# Fitting a nanobody to the aromatic face of ARL14

The site considered here on ADP-ribosylation factor-like protein 14 (ARL14) poses a mixed chemical problem. It offers the aromatic rings of phenylalanine, tryptophan and tyrosine, spread over strands and helices, beside exposed backbone and charged groups. A binder has to cover the greasy surface without burying polar atoms that lack a partner.

The target sequence: MGLLTSKESKRKQARVIMLGLNAAGKSTLLYKLKFGETEHFTVPTIGFNVEMLEADKQISLTVWDVGGQRKLRQFWPHYFQNTDGIVYVVDSADKAHLEESKKEFESLLKHEHLKGVPVVVLANKQDLPNAMTADEVTRRLRLKRCCSDRDWYVQPCCAKTGQGLSAAMKTIILHVKRKVNYKDEGAHPEFEEDRL

The starting binder, a 121-residue nanobody: QVQLVESGGGSVQAGGSLRLSCAASGYGSSNLDTAWFRQAPGKGDERVAVILRLPGLTNYADSVKGRFTISQDNAKNTVYLQMNSLKPEDTALYYCASVTFGRRGIEPTNWGQGTQVTVSS

Co-folded model of the target and the binder:
């Protein structure tokens, strides 16, 4: 029994980057995903956040929440290397900034380090009136066109209440597992380095 | 080769302040992202604060938010940790490290020797 489990005892490590415009709700989402609290007051992120989430028994996710202010977006590509999944956060009730959000989304998908990387779009703030549906977000971000080379999904959610976050986590895990298992199925890099 | 040297440690009463410095030198030292770690007696390492050299973004452990401030002076290749409102549980060996950002999170690549901080009640 124990001999069969020693080869697979290591939890796989994966890297997810969380992006989106300022005030889209990224910091609140990350906090809820890490700690599970139902009531939490947050302020917009001035810096950056990194959290390791023990997503399930097979995989751990390191989630990077970088700043969304316009002057900071030029530094986003510094963090694209070794990315296994993208979480793009959209304020579903803020149609006024949707064109800006779309432009940033399209720009990030062109980077060489994000080629083929799966995307989960979080359509946040569903508690607000007139929030866009998942179908509206899909159309306005042109996801069928922009993401034809990768797995993608739009998850409606509300970071303040926690609605949709369990489903978002499951979707992120599923897409990341497919990418990681597909590339590493023949050999596990960390296991082979341990034999040095 | 990158070298990191900490200074500014010492003993202080609870509620006091200290400022730690991490001076970097050597080839490649101007391109470093830097973190402060601490190791309290009988405990593992805790990452206290991180600063990204460009654009100067920071991250803090929950245990120190609002009390500690990481900053940099890129002309001097030096990163600082301003520690205010110190508590006895802040007693630790503090050390800086250069870091990279990978699948395992923030990973140190070069370490300083450390500077002791002791906070008496």
């Amino acid at each position: 029994m124990g001999l069969l489990t020693s080869k697979e005892s290591k939890r796989k490590q994966a890297r997810v980057i969380m992006l989106g415009l300022n005030a889209a709700g990224k910091s609140t989402l990350l906090y809820k995903l890490k700690f599970g609290e139902t009531e939490h007051f947050t302020v917009p992120t001035i810096g950056f956040n990194v959290e390791m989430l023990e997503a399930d028994k097979q995989i751990s996710l390191t989630v990077w929440d970088v700043g969304g202010q316009r002057k900071l977006r030029q530094f986003w590509p510094h963090y694209f290397q070794n990315t296994d999944g993208i979480v793009y956060v959209v304020d579903s009730a803020d149609k006024a900034h949707l064109e800006e959000s779309k432009k940033e989304f399209e720009s990030l998908l062109k980077h060489e380090h994000l080629k083929g990387v799966p995307v989960v779009v979080l359509a946040n703030k569903q508690d607000l009136p007139n929030a866009m549906t998942a179908d509206e977000v899909t159309r306005r971000l042109r996801l069928k066109r922009c993401c034809s080379d990768r797995d993608w999904y739009v998850q409606p959610c509300c970071a303040k209440t926690g609605q949709g976050l369990s489903a978002a986590m499951k979707t992120i895990i599923l897409h990341v597992k497919r990418k990681v298992n597909y590339k590493d199925e023949g050999a596990h890099p960390e296991f082979e380095e341990d034999r040095l | 080769q990158v070298q990191l040297v900490e200074s500014g440690g010492g003993s202080v009463q609870a509620g006091g302040s200290l400022r730690l410095s991490c001076a970097a030198s050597g080839y490649g030292s101007s391109n470093l992202d830097t973190a402060w770690f601490r190791q309290a007696p009988g405990k593992g390492d805790e990452r206290v604060a991180v600063i990204l050299r460009l654009p100067g973004l920071t991250n803090y452990a929950d245990s120190v938010k609002g009390r500690f401030t990481i900053s940099q002076d890129n002309a001097k290749n030096t990163v600082y940790l301003q520690m205010n409102s110190l508590k006895p549980e802040d007693t630790a060996l503090y050390y800086c490290a250069s870091v990279t950002f990978g699948r395992r999170g923030i990973e140190p690549t070069n370490w300083g020797q450390g500077t002791q901080v002791t906070v008496s009640s």

Residues are numbered sequentially along each chain, not by an antibody scheme, and all substitutions are in the binder. Every structure and effect here is computed, not measured, by comparing predicted interfaces. Each variant is judged against the parent sequence, meaning the best design so far.

## L to V at position 52, P to I at position 55, I to M at position 106

With these substitutions, the binder likely ranks far below the parent sequence. In the parent's CDR2 loop, L52 rests against target F48 and Y79, and P55 against target F75, while I106 in CDR3 covers target V50 and W64. The replacements are all hydrophobic, yet the variant cannot be placed reliably, suggesting that shape matters as well as greasiness.

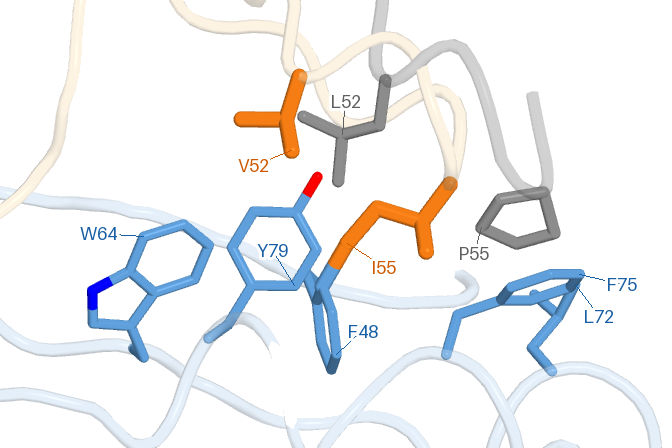
Binder positions 52 (L to V) and 55 (P to I) near target F48, F75 and Y79, with old side chains gray, new ones orange and target residues blue. Here and below, any dashes link polar atoms that lie close in one sampled model; the discussion ignores those that don't recur across predictions.

## D to W at position 33, L to Y at position 52, G to F at position 102

Introducing these aromatics sharply decreases predicted affinity and leaves the binding mode uncertain. Binder D33, in CDR1, has no consistent target contact, and G102 only grazes target R15, T62 and W64. Large rings here, or in place of L52, may need more room than the interface offers.

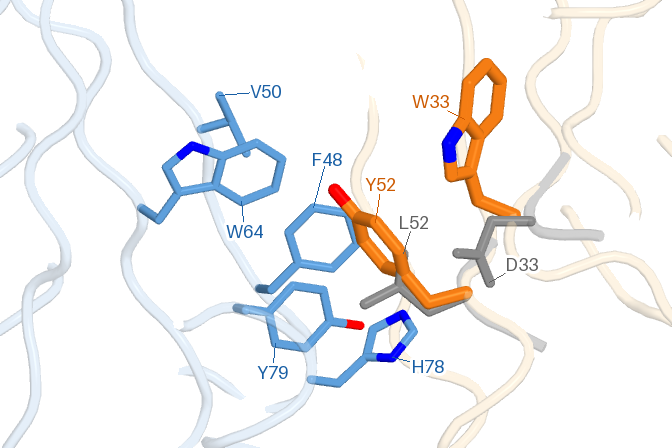
Binder positions 33 (D to W) and 52 (L to Y), overlaid on the parent pose near target F48, W64 and Y79.

## L to F at position 52, F to Y at position 101, R to H at position 104

This variant is expected to lose much of its affinity, and has no dependable pose. Binder F101 lies against target W64, and R104 against target Q13. Tyrosine adds a hydroxyl that may be costly to bury, but L52 is also replaced again, so the blame cannot be assigned.

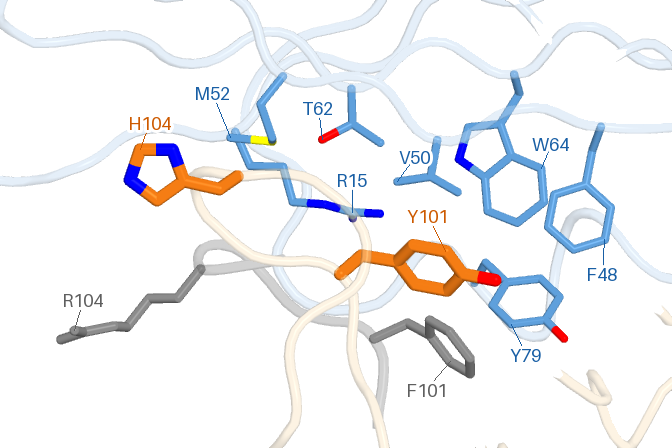
Binder positions 101 (F to Y) and 104 (R to H) near target R15, T62 and W64.

## L to M at position 57, F to L at position 101, G to S at position 105

Here the prediction is weaker binding, with an unresolved pose. Binder L57 contacts target G47, F48 and L72, while G105 skims target T62 and W64. Leucine at 101 gives up a ring beside that tryptophan, and serine may restrict a backbone that glycine leaves free.

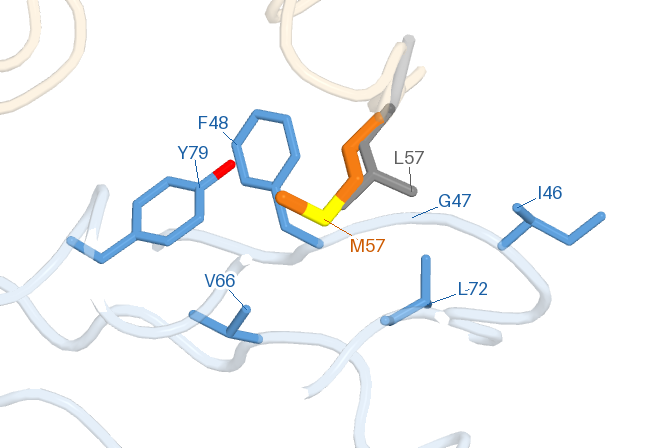
Binder position 57 (L to M) near target G47, F48 and L72.

## T to K at position 58, R to N at position 103, G to R at position 105

With these changes, the binder likely falls far below the parent sequence, and its placement is unclear. Binder T58 makes a backbone-to-backbone hydrogen bond with target F48. Binder R103 lies along target Q13, A14 and N82, bonds to T62 through its backbone and forms a salt bridge with D84. Asparagine has neither that reach nor that charge, and arginine at 105 may crowd the loop.

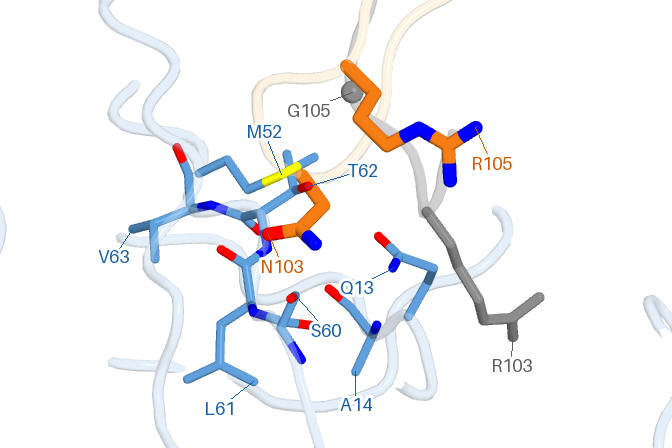
Binder positions 103 (R to N) and 105 (G to R), overlaid on the parent pose near target Q13, A14 and T62.

## L to V at position 57, G to N at position 105

Introducing this pair greatly lowers predicted affinity, and no trustworthy complex emerges. Valine is shorter than leucine and may fall short of target L72, while position 105 again trades glycine for a side chain close to target W64.

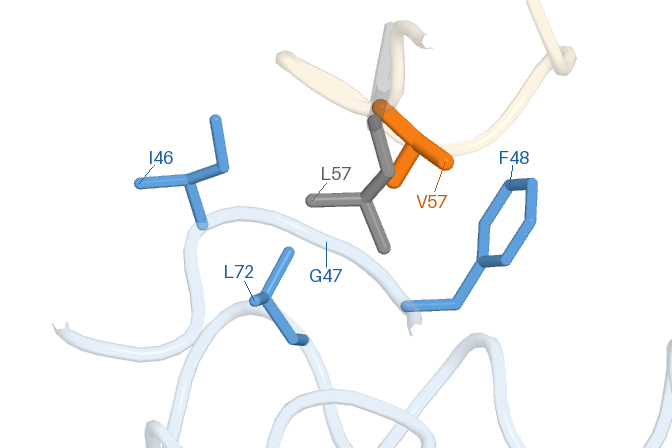
Binder position 57 (L to V) near target G47, F48 and L72.

## P to G at position 55, F to M at position 101, I to V at position 106

This variant is expected to gain affinity. Binder M101 keeps the contact with target W64, adds one with Y79 and makes a backbone hydrogen bond to R15. Its flexible, unbranched side chain may fit between the rings better than phenylalanine does. The other changes shed contact: G55 only brushes target F75, and V106 keeps W64 but loses V50. No substitution is tested alone, and all three enter the new parent sequence.

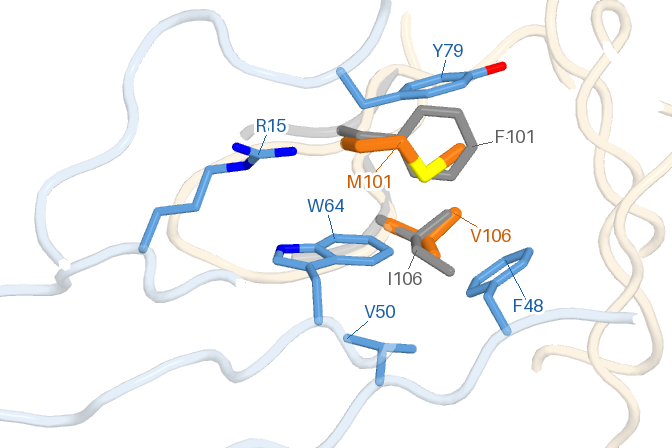
Binder positions 101 (F to M) and 106 (I to V) near target R15, V50, W64 and Y79.

## L to D at position 54, G to A at position 55, M to Y at position 101

The prediction here is much weaker binding, without a settled pose. Binder L54 lies on target F75 and H78, where the charge of aspartate would probably be expensive to bury. The variant also stiffens position 55 and exchanges the pliable M101 for a rigid ring.

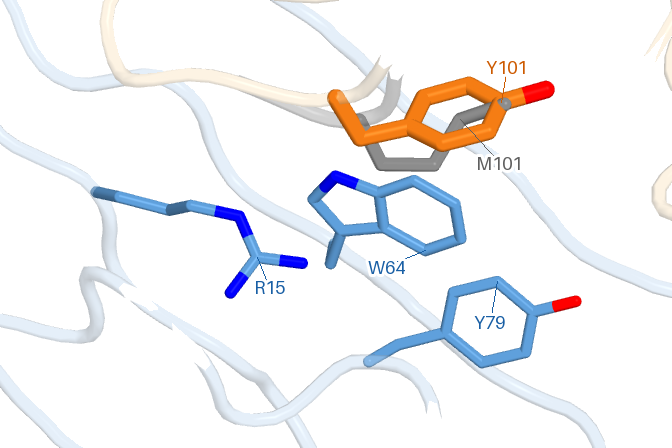
Binder position 101 (M to Y) near target R15, W64 and Y79.

## L to I at position 32, L to I at position 54, L to W at position 57

With these substitutions, the binder likely ranks above the parent sequence. Binder L57 reaches only target G47 and L72 in the parent, whereas W57 also meets I46, F48, V66, G67, F75, W76 and Y79, and hydrogen-bonds to the G67 backbone. The indole seems well suited to this pocket, combining a broad hydrophobic face with a donor.

Binder I54 retains target F75 and H78 and adds Y79, including a hydrogen bond involving backbone. The unchanged binder D33 also gains a hydrogen bond to Y79, while position 32 stays off the interface. Tryptophan is the most plausible contributor, though it is not isolated, and all three substitutions carry forward.

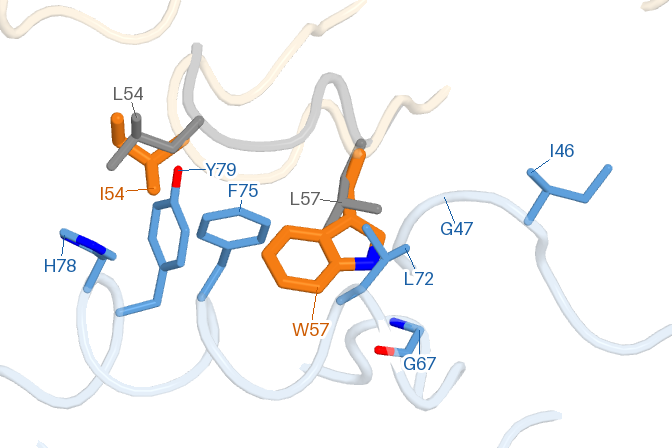
Binder positions 57 (L to W) and 54 (L to I) near target G67, L72, F75 and Y79.

## G to H at position 55, N to I at position 59

Introducing these residues cuts predicted affinity severely and leaves the pose in doubt. Binder N59 touches target F48 and hydrogen-bonds to its backbone, which an isoleucine side chain cannot do. Histidine also adds bulk where G55 passes close to target L72 and F75.

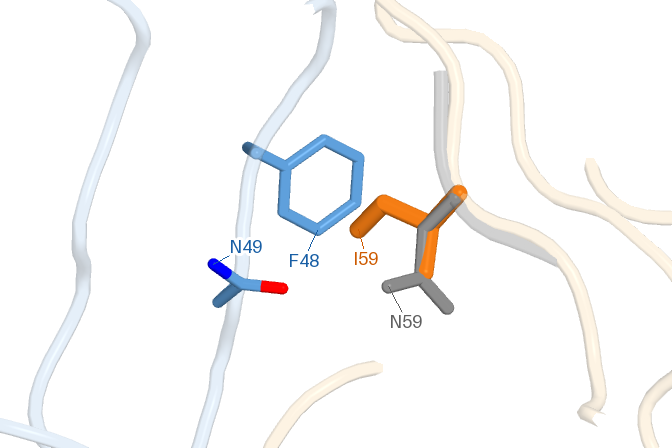
Binder position 59 (N to I), overlaid on the parent pose near target F48 and N49.

## R to T at position 53, N to G at position 59

This variant is expected to lose a great deal of affinity. Binder position 53 hardly contacts target Y79 before or after, but G59 loses the hydrogen bond to target F48 and most of the contact with it. Binder I54 also loses its hold on target Y79. This suggests that N59 helps seat the whole CDR2 loop, although the change at 53 could contribute.

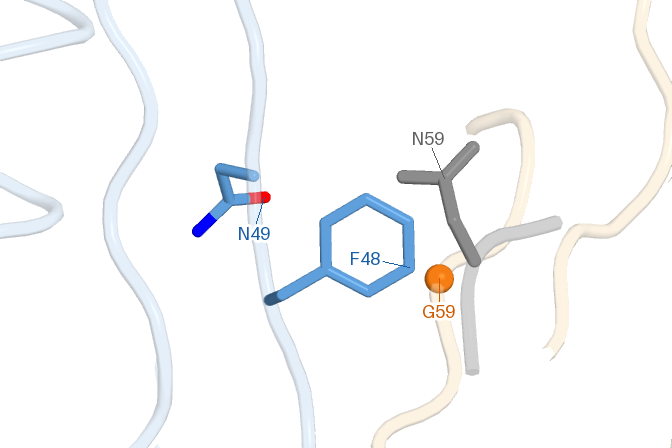
Binder position 59 (N to G) near target F48 and N49.

## S to A at position 29, I to H at position 54

This time, the prediction is tighter binding. Binder position 29 makes no lasting target contact, and H54 keeps the same contacts as isoleucine with target F75, H78 and Y79. Elsewhere, binder D33 now rests against Y79, and T58 gains a hydrogen bond to the backbone of target I46. A flat imidazole may settle better among these rings, but the contacts at the substituted positions do not explain the gain. Both changes join the parent sequence.

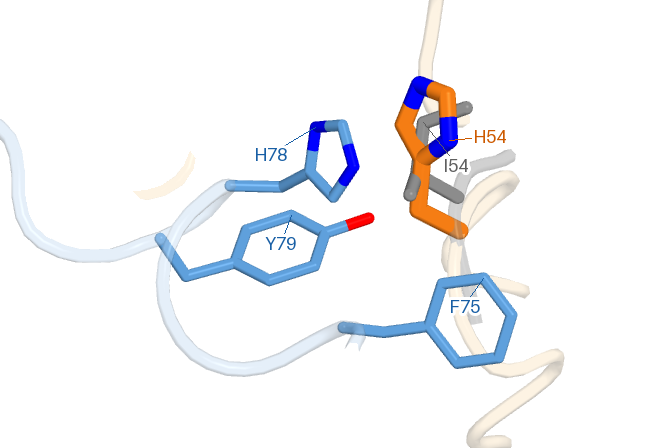
Binder position 54 (I to H) near target F75, H78 and Y79.

## L to I at position 52, G to S at position 55, G to S at position 56

With these changes, the binder likely ranks well below the parent sequence, with no credible placement. Isoleucine branches nearer the backbone than L52 and may fit poorly against target F48 and Y79. Binder G55 and G56 both skirt target I46, and serines may disfavor the turn they make.

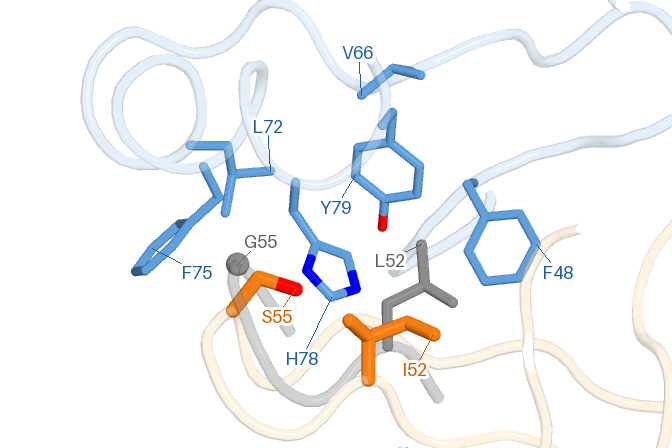
Binder positions 52 (L to I) and 55 (G to S) near target F48, F75 and Y79.

## D to L at position 33, T to N at position 58, M to Q at position 101

Introducing these substitutions strongly decreases predicted affinity, and the pose becomes unreliable. Leucine cannot reproduce the hydrogen bond from binder D33 to target Y79. Asparagine may disturb the pairing of T58 with the backbone of target I46 and F48, and glutamine brings a polar amide to where M101 meets target W64 and Y79.

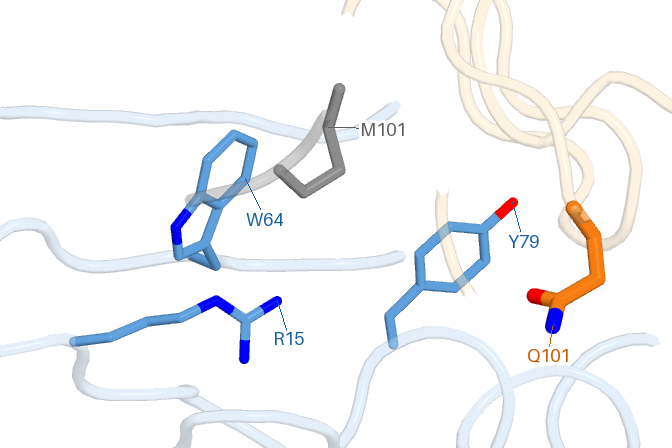
Binder position 101 (M to Q), overlaid on the parent pose near target R15, W64 and Y79.

## V to F at position 50, T to Y at position 58, R to L at position 103

This variant is expected to suffer a large loss of affinity, and its binding mode is undetermined. Binder V50 already touches target F48, so rings at 50 and 58 may crowd that edge. Leucine at 103 cannot supply arginine's salt bridge to target D84 or its hydrogen bond to the N82 backbone.

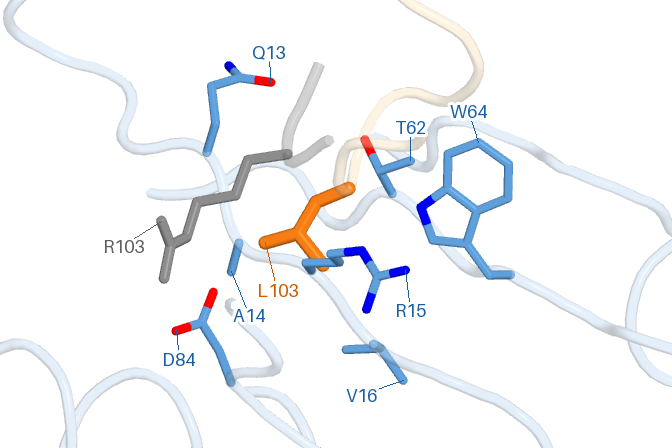
Binder position 103 (R to L), overlaid on the parent pose near target Q13, R15 and D84.

## D to L at position 33, W to Y at position 57

The prediction for this pair is far weaker binding, with no convincing pose. Tyrosine is smaller than binder W57 and holds its donor elsewhere, so it may neither fill the pocket nor reach target G67. However, the hydrogen bond from D33 to target Y79 is removed too, which could account for the loss.

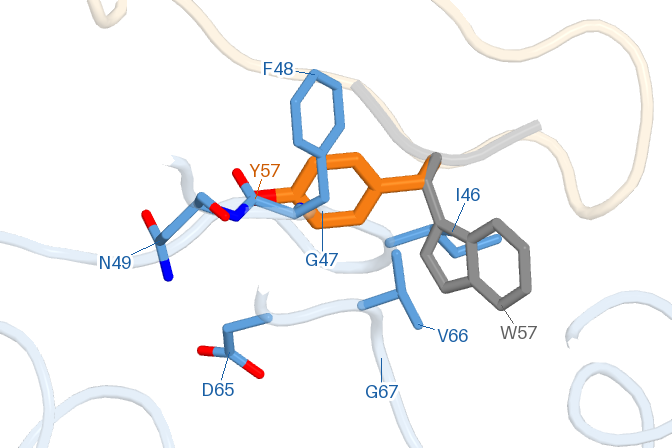
Binder position 57 (W to Y), overlaid on the parent pose near target I46, F48, V66 and G67.

## T to N at position 58, R to Y at position 103

With these substitutions, the binder likely ranks alongside the parent sequence, but in a different pose. Binder N58 has no regular target contact. Y103 leaves the region around target D84 for A55, D56, M169, K170 and I173, with a backbone hydrogen bond to K177. The tie therefore does not show that the original interface tolerates either change, and the parent sequence is retained.

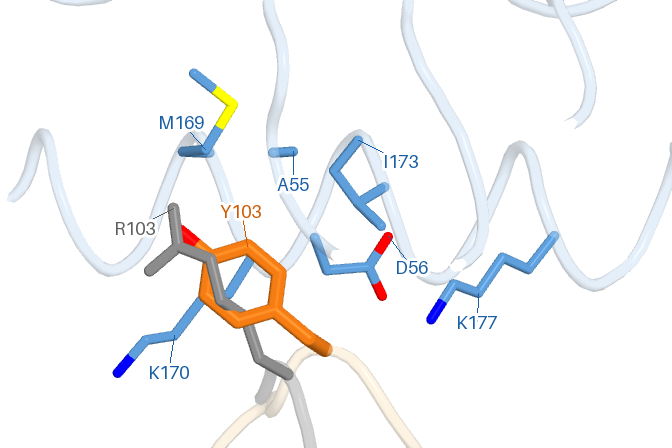
Binder position 103 (R to Y), with the parent laid onto the new pose near target D56, M169, I173 and K177.

## H to N at position 54, G to T at position 105

Introducing this pair greatly reduces predicted affinity and leaves the complex ill-defined. Asparagine keeps some of the polarity of binder H54 but offers less surface to target F75, H78 and Y79. Threonine adds a branched side chain where G105 slips past target V50, T62 and W64.

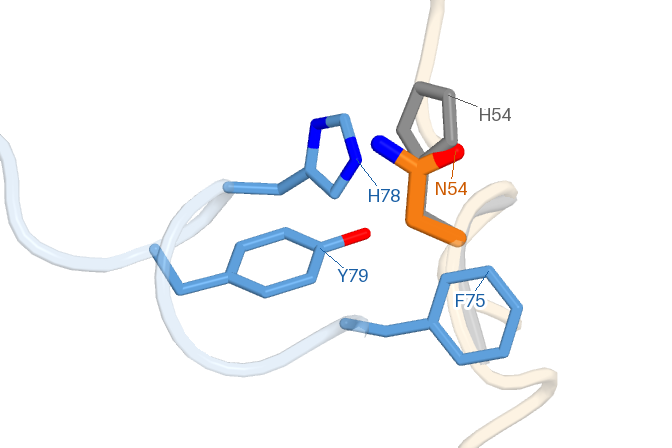
Binder position 54 (H to N), overlaid on the parent pose near target F75, H78 and Y79.

## What this target wants from a binder

The best design carries A29, I32, H54, G55, W57, M101 and V106 as its substitutions. It is predicted to bind far better than the start, with a confidently modelled interface.

Its sequence: QVQLVESGGGSVQAGGSLRLSCAASGYGASNIDTAWFRQAPGKGDERVAVILRHGGWTNYADSVKGRFTISQDNAKNTVYLQMNSLKPEDTALYYCASVTMGRRGVEPTNWGQGTQVTVSS

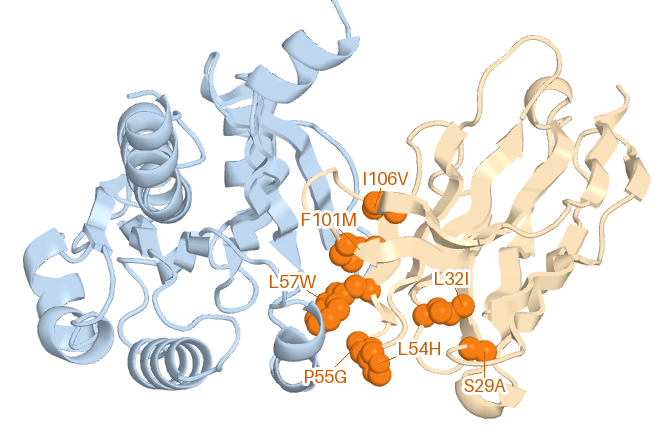
The final complex, with the target pale blue, the binder pale orange and side chains that differ from the start as orange spheres.

The predictions favor a CDR2 built around tryptophan at 57, filling the pocket lined by target F48, L72, F75, W76 and Y79 and bonding to G67. Around it, they favor compact aliphatics at binder 50 and 52, histidine at 54, and T58 and N59 to engage the backbone of target I46 and F48. Binder D33 supplies a polar partner for target Y79.

In CDR3, they favor flexible methionine at 101 against target W64 and Y79, valine at 106 beside W64, and arginine at 103 reaching target D84.

They disfavor replacing binder L52, adding side chains to the glycines at 55, 56, 102 and 105, putting small polar residues at 54 or polar ones at 101, and removing the hydrogen-bonding side chain at 59. Because every variant combines substitutions, these preferences are inferences from recurring patterns and modelled contacts.